# Nanobody substitutions against the protease Prp

The target is ribosomal processing cysteine protease Prp from Thermoanaerobacteraceae: MIEVKVWRNPQGDIYKFYVKGHAGYDEYGKDIVCAAVSAISQTAVLGIENIKGVKIRKEIEEGNLEVEVKEVLKEEDKIKLQAILETMVLGLKDVASGYSEYVKVEEV

The starting nanobody, numbered sequentially along its chain, is: QLQLVESGGGLVQAGGSMRLSCAASGTIAFMVMGWHRQAPGKQRELVAKIILIETKYDDSVKGRFTISRDNTKNTVYLQMNSLKVEDTAVYYCAAYDIFYGDPGYWGQGTQVTVSS

Modelled complex:
Amino acid sequence: MIEVKVWRNPQGDIYKFYVKGHAGYDEYGKDIVCAAVSAISQTAVLGIENIKGVKIRKEIEEGNLEVEVKEVLKEEDKIKLQAILETMVLGLKDVASGYSEYVKVEEV
Amino acid sequence: QLQLVESGGGLVQAGGSMRLSCAASGTIAFMVMGWHRQAPGKQRELVAKIILIETKYDDSVKGRFTISRDNTKNTVYLQMNSLKVEDTAVYYCAAYDIFYGDPGYWGQGTQVTVSS
Repeated sequence: MIEVKVWRNPQGDIYKFYVKGHAGYDEYGKDIVCAAVSAISQTAVLGIENIKGVKIRKEIEEGNLEVEVKEVLKEEDKIKLQAILETMVLGLKDVASGYSEYVKVEEV
Repeated sequence: QLQLVESGGGLVQAGGSMRLSCAASGTIAFMVMGWHRQAPGKQRELVAKIILIETKYDDSVKGRFTISRDNTKNTVYLQMNSLKVEDTAVYYCAAYDIFYGDPGYWGQGTQVTVSS
């Protein structure tokens, strides 16, 4: 099972998330659940890394993708960051709704 | 289904350099690509891996080895500098999705022999 956890501050902004575990839906090369989660979460990281005014701590290892927002310089940067993170969460929740035995999304 | 073919191995003097290549039969986008090695009588160990834009190295090779990838050629490279006798091993290319349980694809390996 893949577990997704999302942390929000009192303002509702996402400041931390992780994606952990293994889907176990199908064989290598056929596991559409793994592929979807990988593409959605890794694309979010690419987008965040493209924002100059955002500093993150990240850990990317087998079975673990974790991101924590450390610094956001401008309101403009925060808007971009939250748009990327909210889009990621929507996509992951959509996958979880269709593959609930394999993906779980929890907000903290 | 994804096939990995290593090349570039051989005999090299200590202090020398060598570049390994791993050609994939299909796309390696969003995959974890790695190099592992197995010395005689030892277990296979991770040498270097590349995950998205991040690279990670075993401490024994940090500063001497560089992993890189070219997604347009579906190829991963290992540049090995300042080679030591203890780097002698069969080097394997591996590919897997970050959320699969184990590496899904392995090459057949290429021998690297470092002579003193």

All structures and outcomes here are computed predictions, and none has been measured in an experiment.

## The three binding loops

Does Phe30Ile/Ile53Tyr strengthen or weaken the complex? The binder's Phe30 lies against target Gln42 and hydrogen-bonds to it through the backbone, while Ile53 touches target Glu49. The mutant weakens the predicted complex and has no reliable placement, so contacts cannot explain the loss. The starting design remains the parent sequence, on which mutants are built until one improves on it.

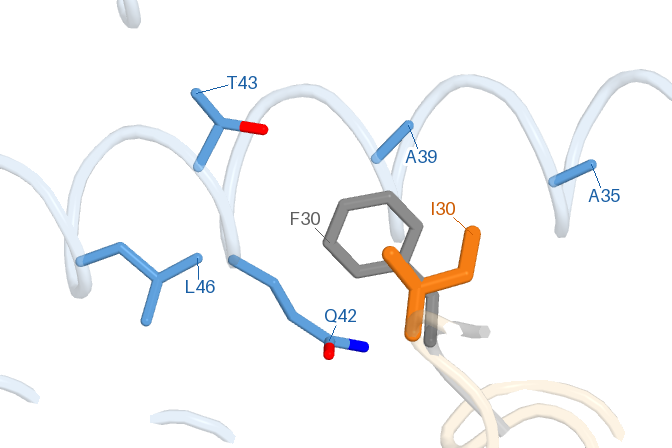
Phe30Ile is shown with the old side chain gray, the new one orange, and target residues including Ala39, Gln42 and Leu46 blue. Here and below, any dashes link polar atoms that lie close in one sampled model; the discussion ignores those that don't recur across predictions.

Is Ile98Ser/Asp102Trp predicted to strengthen or weaken binding? Ile98 rests on target Glu61 and Glu62 and shares a backbone hydrogen bond with target Gly63; Asp102 has no lasting partner. Predicted binding is far weaker, and no dependable arrangement emerges. Losing a nonpolar side chain or adding a bulky ring could be responsible.

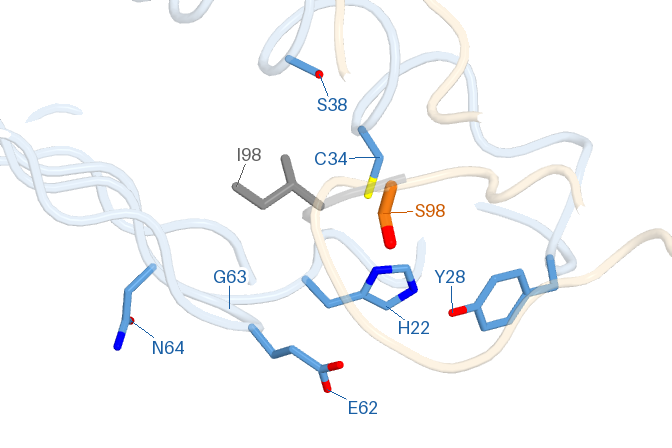
Ile98Ser appears beside target Ser38, Glu62 and Gly63.

What does Tyr96Gly/Ile98Leu do to affinity? Tyr96 touches and hydrogen-bonds to target Glu62, which Ile98 also contacts. The pair raises predicted affinity and enters the parent sequence. Gly96 only grazes target Tyr28, while Leu98 keeps the backbone bond and now meets target Gln42 and Ile60. The binder's Val32 gains contact with target Glu62. Removing the ring may let the loops settle closer, though neither substitution is tested alone.

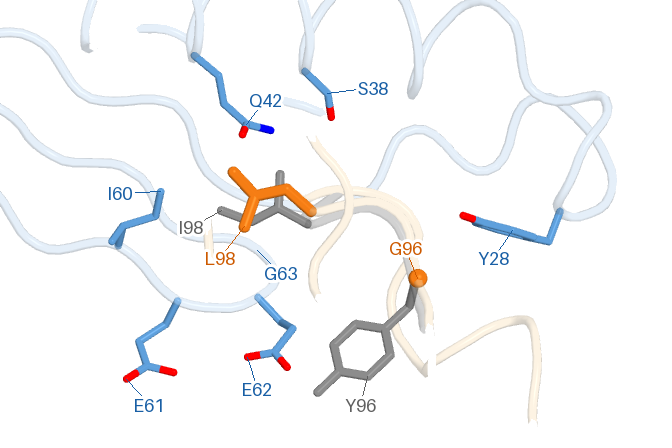
Tyr96Gly/Ile98Leu is drawn with target Tyr28, Gln42, Ile60 and Glu62.

How does Phe30Ser/Tyr105Leu affect binding? Phe30 now covers target Ala39 and Gln42, and Tyr105 leans on target Tyr28. The mutant severely impairs modelled binding and cannot be positioned with confidence. One or both rings may supply a broad contact surface that the replacements lack.

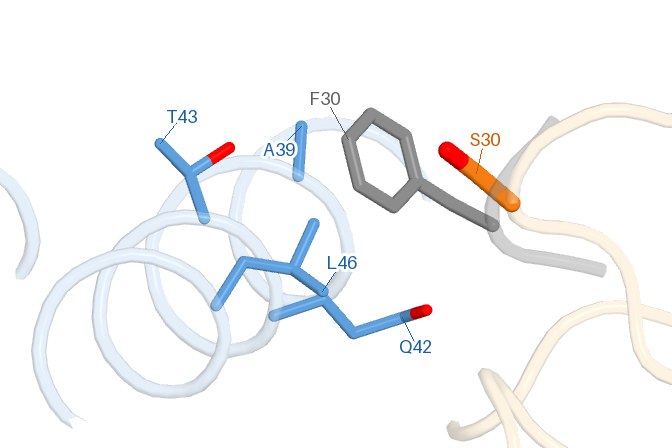
Phe30Ser faces target Ala39, Gln42, Thr43 and Leu46.

## CDR2 and CDR3 across the target's helix and strands

Does Leu98His/Phe99Leu make the complex stronger or weaker? Leu98 touches target Gln42 and Ile60. Phe99 nestles among target residues including Ile2, Val19 and Val37, with backbone hydrogen bonds to target His22 and Ala23. The predicted complex is far weaker, and its geometry is uncertain. A more polar residue at 98 and a smaller one at 99 may both suit these largely nonpolar contacts poorly.

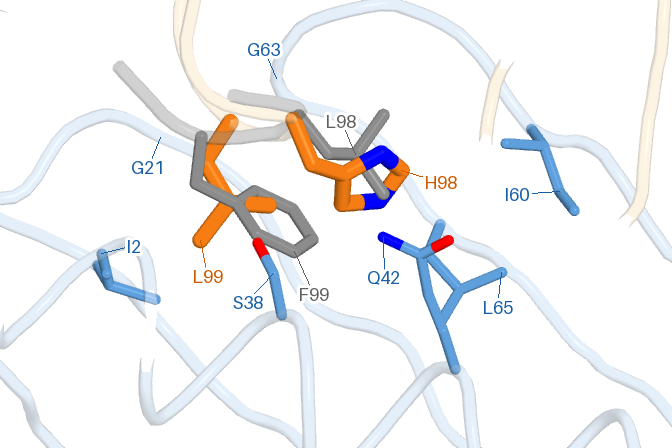
Leu98His/Phe99Leu sits near target Ile2, Ser38, Gln42 and Ile60.

Is Lys49Pro/Ile53Trp expected to tighten or loosen binding? Lys49 forms salt bridges with target Glu61 and Glu62, while Ile53 only brushes target Glu49 and Lys58. Binding is expected to loosen greatly. Neither new residue keeps a steady hold on the target. Proline removes a positive charge facing acidic side chains and may also distort the binder's backbone, although the tryptophan could contribute.

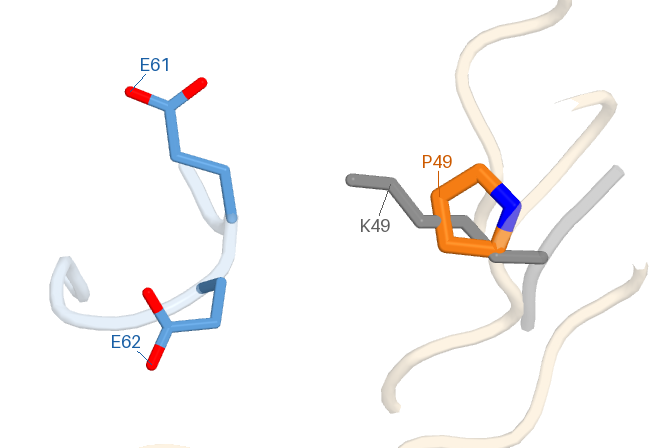
Lys49Pro is shown opposite target Glu61 and Glu62.

What happens to affinity with Ile51Gly/Tyr100Ala? Ile51 contacts target Ile60 and Glu61. Tyr100 lies along target Glu27, Tyr28, Asp31 and Cys34, hydrogen-bonding to the backbone of that loop. Predicted affinity falls. Gly51 has no stable contact, and Ala100 retains only target Tyr28. The binder's Ile53 gains contacts on the target helix while Phe30 loses target Gln42, suggesting that trimming these side chains shifts the fit.

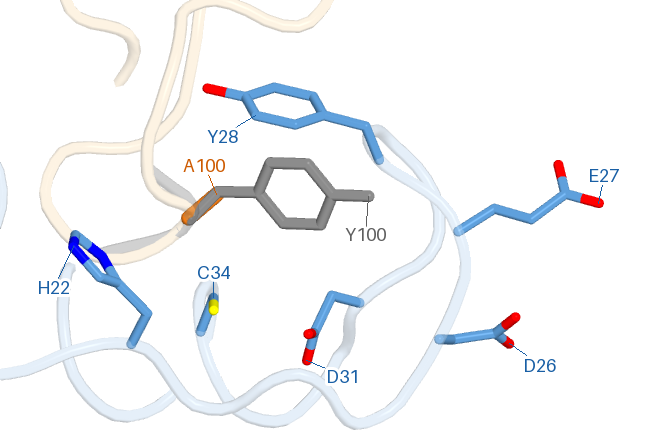
Tyr100Ala appears with target Glu27, Tyr28, Asp31 and Cys34.

What is the effect of Ile51Tyr/Gly96Leu on binding? Ile51 rests on target Ile60 and Glu61, and Gly96 scarcely reaches target Tyr28. Computed binding is badly impaired. Tyr51 keeps the same partners, and Leu96 adds contact with target Glu62 and a backbone hydrogen bond to target Tyr28. However, the binder's Val32 leaves target Glu62, and Lys49 loses its bridge to target Glu61. The added bulk may displace more useful interactions.

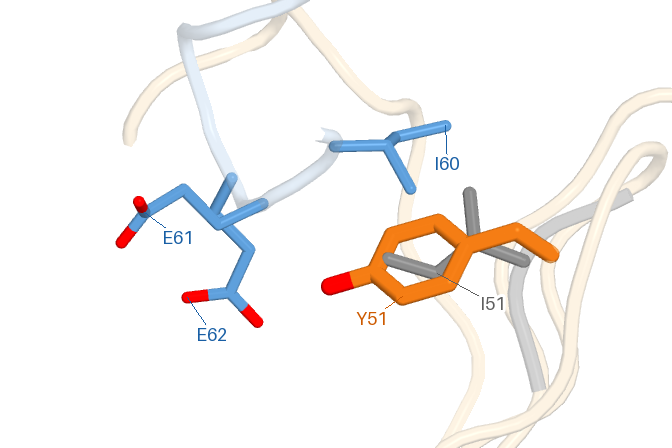
Ile51Tyr lies beside target Ile60, Glu61 and Glu62.

Does Leu52Trp/Gly96Ile strengthen or weaken the complex? Leu52 fits against Gln42, Val45 and Leu46 of the target helix, while Gly96 just skims target Tyr28. The modelled complex weakens sharply, with no trustworthy placement to inspect. Crowding is a plausible cause, since both substitutions add volume.

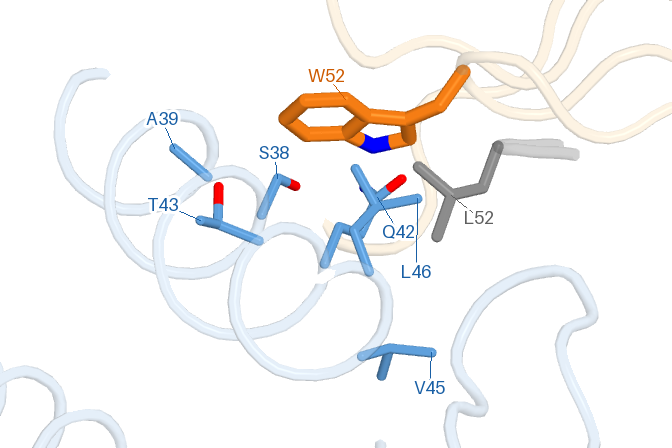
Leu52Trp faces target Gln42, Val45 and Leu46.

## The polar edges and the nonpolar pocket

Is Ile53Asp/Tyr100Glu predicted to strengthen or weaken binding? Ile53 makes only glancing contact with target Glu49 and Lys58, whereas Tyr100 has broad contact with the target loop around Tyr28. The mutant is predicted to strengthen binding and becomes the parent sequence. Asp53 forms a salt bridge with target Lys58. Glu100 still touches target Tyr28, Asp31 and Cys34, hydrogen-bonds to the backbone of target Gly29, and bonds through its own backbone to target His22. Together these gains appear to outweigh placing new acids near target Glu49 and Asp31.

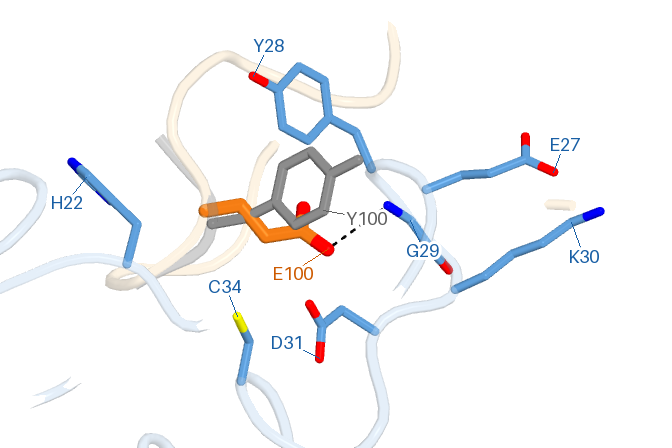
Tyr100Glu is drawn with target His22, Tyr28, Gly29 and Asp31.

What does Glu54Tyr/Phe99Leu do to affinity? Glu54 lies against target Lys58 and Ile60, and Phe99 occupies the pocket lined by target Ile2, Val19 and Val37. Predicted affinity drops steeply. Tyr54 keeps only target Ile60. Leu99 touches the same pocket residues but lacks the backbone bonds to target His22 and Ala23. Both mutants carrying Leu99 fare poorly, suggesting that the pocket prefers a ring, though each includes another substitution.

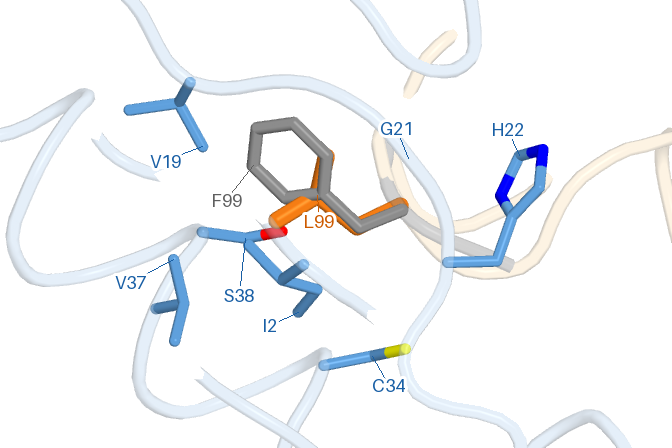
Phe99Leu sits among target Ile2, Val19, Cys34 and Val37.

How does Leu52Arg/Asp53Gly change binding? Leu52 contacts target Gln42, Val45, Leu46 and Ile60, and Asp53 pairs with target Lys58. The mutant impairs predicted binding. Arg52 gains a hydrogen bond to target Gln42 but loses target Val45, and Gly53 gives up the salt bridge. That loss, or a charge placed on a nonpolar patch, probably costs more than the new bond returns.

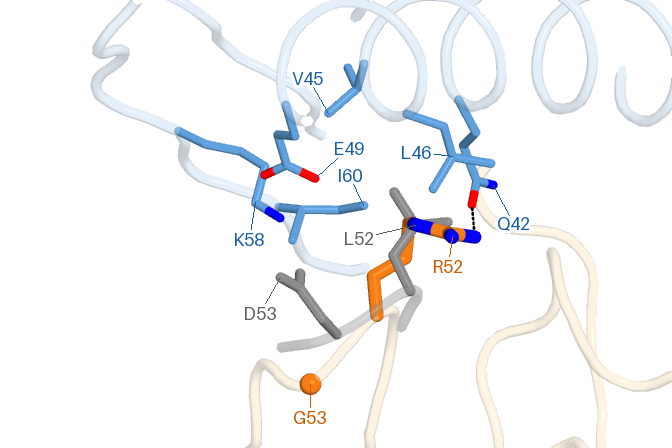
Leu52Arg/Asp53Gly appears near target Gln42, Val45, Leu46 and Lys58.

Is the complex stronger or weaker with Ile51Leu/Glu100Asp? Ile51 touches target Ile60 and Glu61, while Glu100 rests on target Tyr28, Asp31 and Cys34. The computed complex is weaker. Leu51 loses target Glu61. Asp100 keeps the bond to target Gly29 but loses the one to target His22, and it stays near the charge of target Asp31 without fitting against it. Shape and reach seem to matter even when the chemistry is conserved.

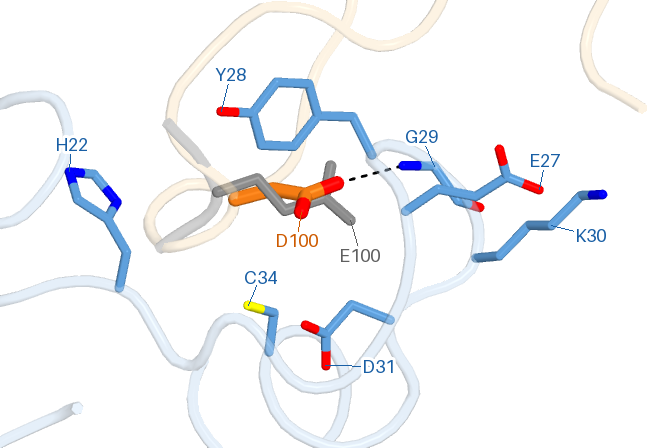
Glu100Asp is shown beside target Tyr28, Gly29, Asp31 and Cys34.

## The CDR3 tip and the CDR2 edge

Should Leu98Ile/Asp102Gly be expected to strengthen or weaken binding? Leu98 meets target Gln42, Ile60 and Glu61, and Asp102 now touches target Tyr28. Predicted binding stays about the same, so the parent sequence is retained. Ile98 preserves contact with target Ile60 and the backbone bond to target Gly63, while Gly102 grazes target Tyr28 and Glu62. Either branched nonpolar residue appears adequate at 98.

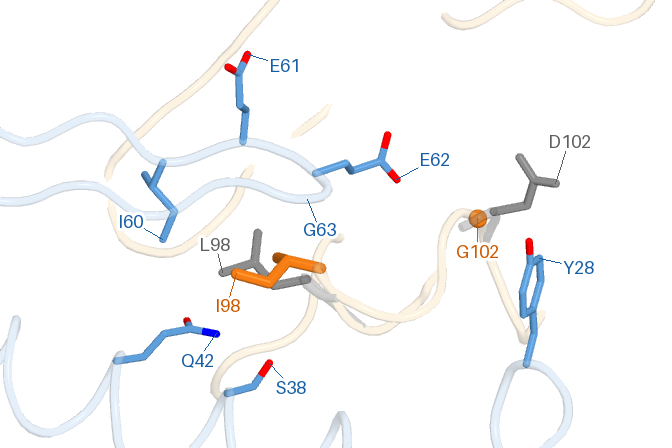
Leu98Ile/Asp102Gly is drawn with target Tyr28, Gln42, Ile60 and Gly63.

What does Phe99Trp/Gly101Pro do to affinity? Phe99 fills the target's nonpolar pocket, while Gly101 hardly reaches target His22 and Tyr28. Predicted affinity holds steady, and the parent sequence is unchanged. Trp99 stays in the pocket and hydrogen-bonds to target Ser38, but loses the backbone bond to target His22, which Pro101 now rests against. The pocket seems to accept a larger ring, although the substitutions could be offsetting each other.

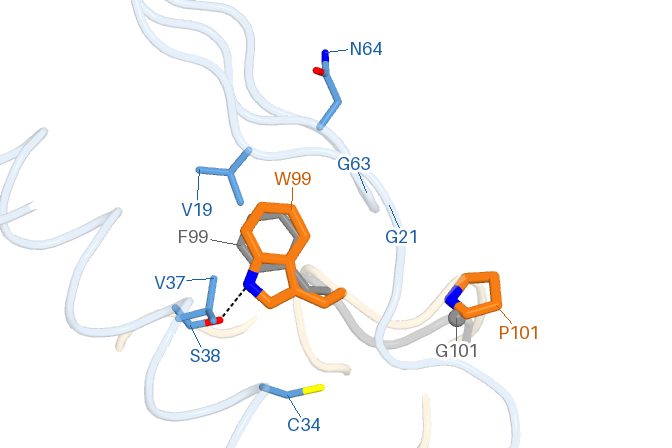
Phe99Trp/Gly101Pro appears with target Val19, Val37, Ser38 and Asn64.

How does Glu54Ser/Gly101Pro affect binding? Glu54 contacts target Lys58 and Ile60, and Gly101 only brushes target His22 and Tyr28. The mutant enhances predicted binding and becomes the parent sequence. Ser54 makes slight contact with target Ile60, while Pro101 settles against both target His22 and Tyr28. Proline may add contact and stiffen the loop, and serine may ease repulsion beside the binder's Asp53, but their contributions cannot be separated.

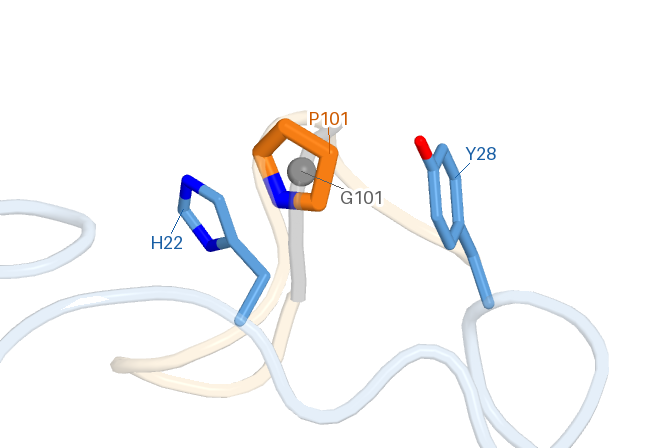
Gly101Pro lies beside target His22 and Tyr28.

## The whole interface

The best design carries Ile53Asp/Glu54Ser/Tyr96Gly/Ile98Leu/Tyr100Glu/Gly101Pro. It is predicted to bind far better than the starting nanobody, with a confidently modelled interface.

Its sequence is: QLQLVESGGGLVQAGGSMRLSCAASGTIAFMVMGWHRQAPGKQRELVAKIILDSTKYDDSVKGRFTISRDNTKNTVYLQMNSLKVEDTAVYYCAAGDLFEPDPGYWGQGTQVTVSS

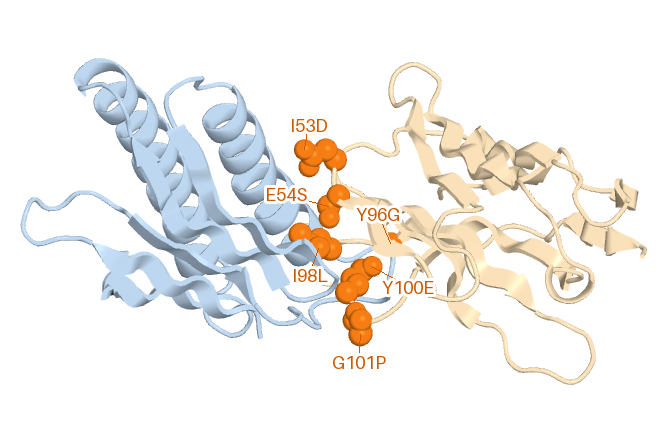
The final complex shows the target in pale blue, the binder in pale orange, and side chains that differ from the start as orange spheres.

What does this target want from a binder? Because substitutions come in pairs, the preference at each position is an inference. The predictions favor a nonpolar core: an aromatic ring at binder position 99 in the pocket of target Ile2, Val19 and Val37, leucine or isoleucine at 98, and Ile51 against target Ile60. They also favor keeping the binder's Phe30 and Leu52 on the target helix around Gln42.

Around that core, they favor Lys49 paired with target Glu62, Asp53 paired with target Lys58, and Glu100 reaching the backbone of target Gly29. Glycine suits binder position 96, and Ser54 works well together with Pro101. The binder's Asp97 hydrogen-bonds to target Ser38 but is never varied.

The predictions disfavor mutants that put leucine or isoleucine at 96, a polar residue at 98, leucine at 99, or alanine or aspartate at 100. The same holds for tryptophan or arginine at 52, proline at 49, and a ring or glycine at 53.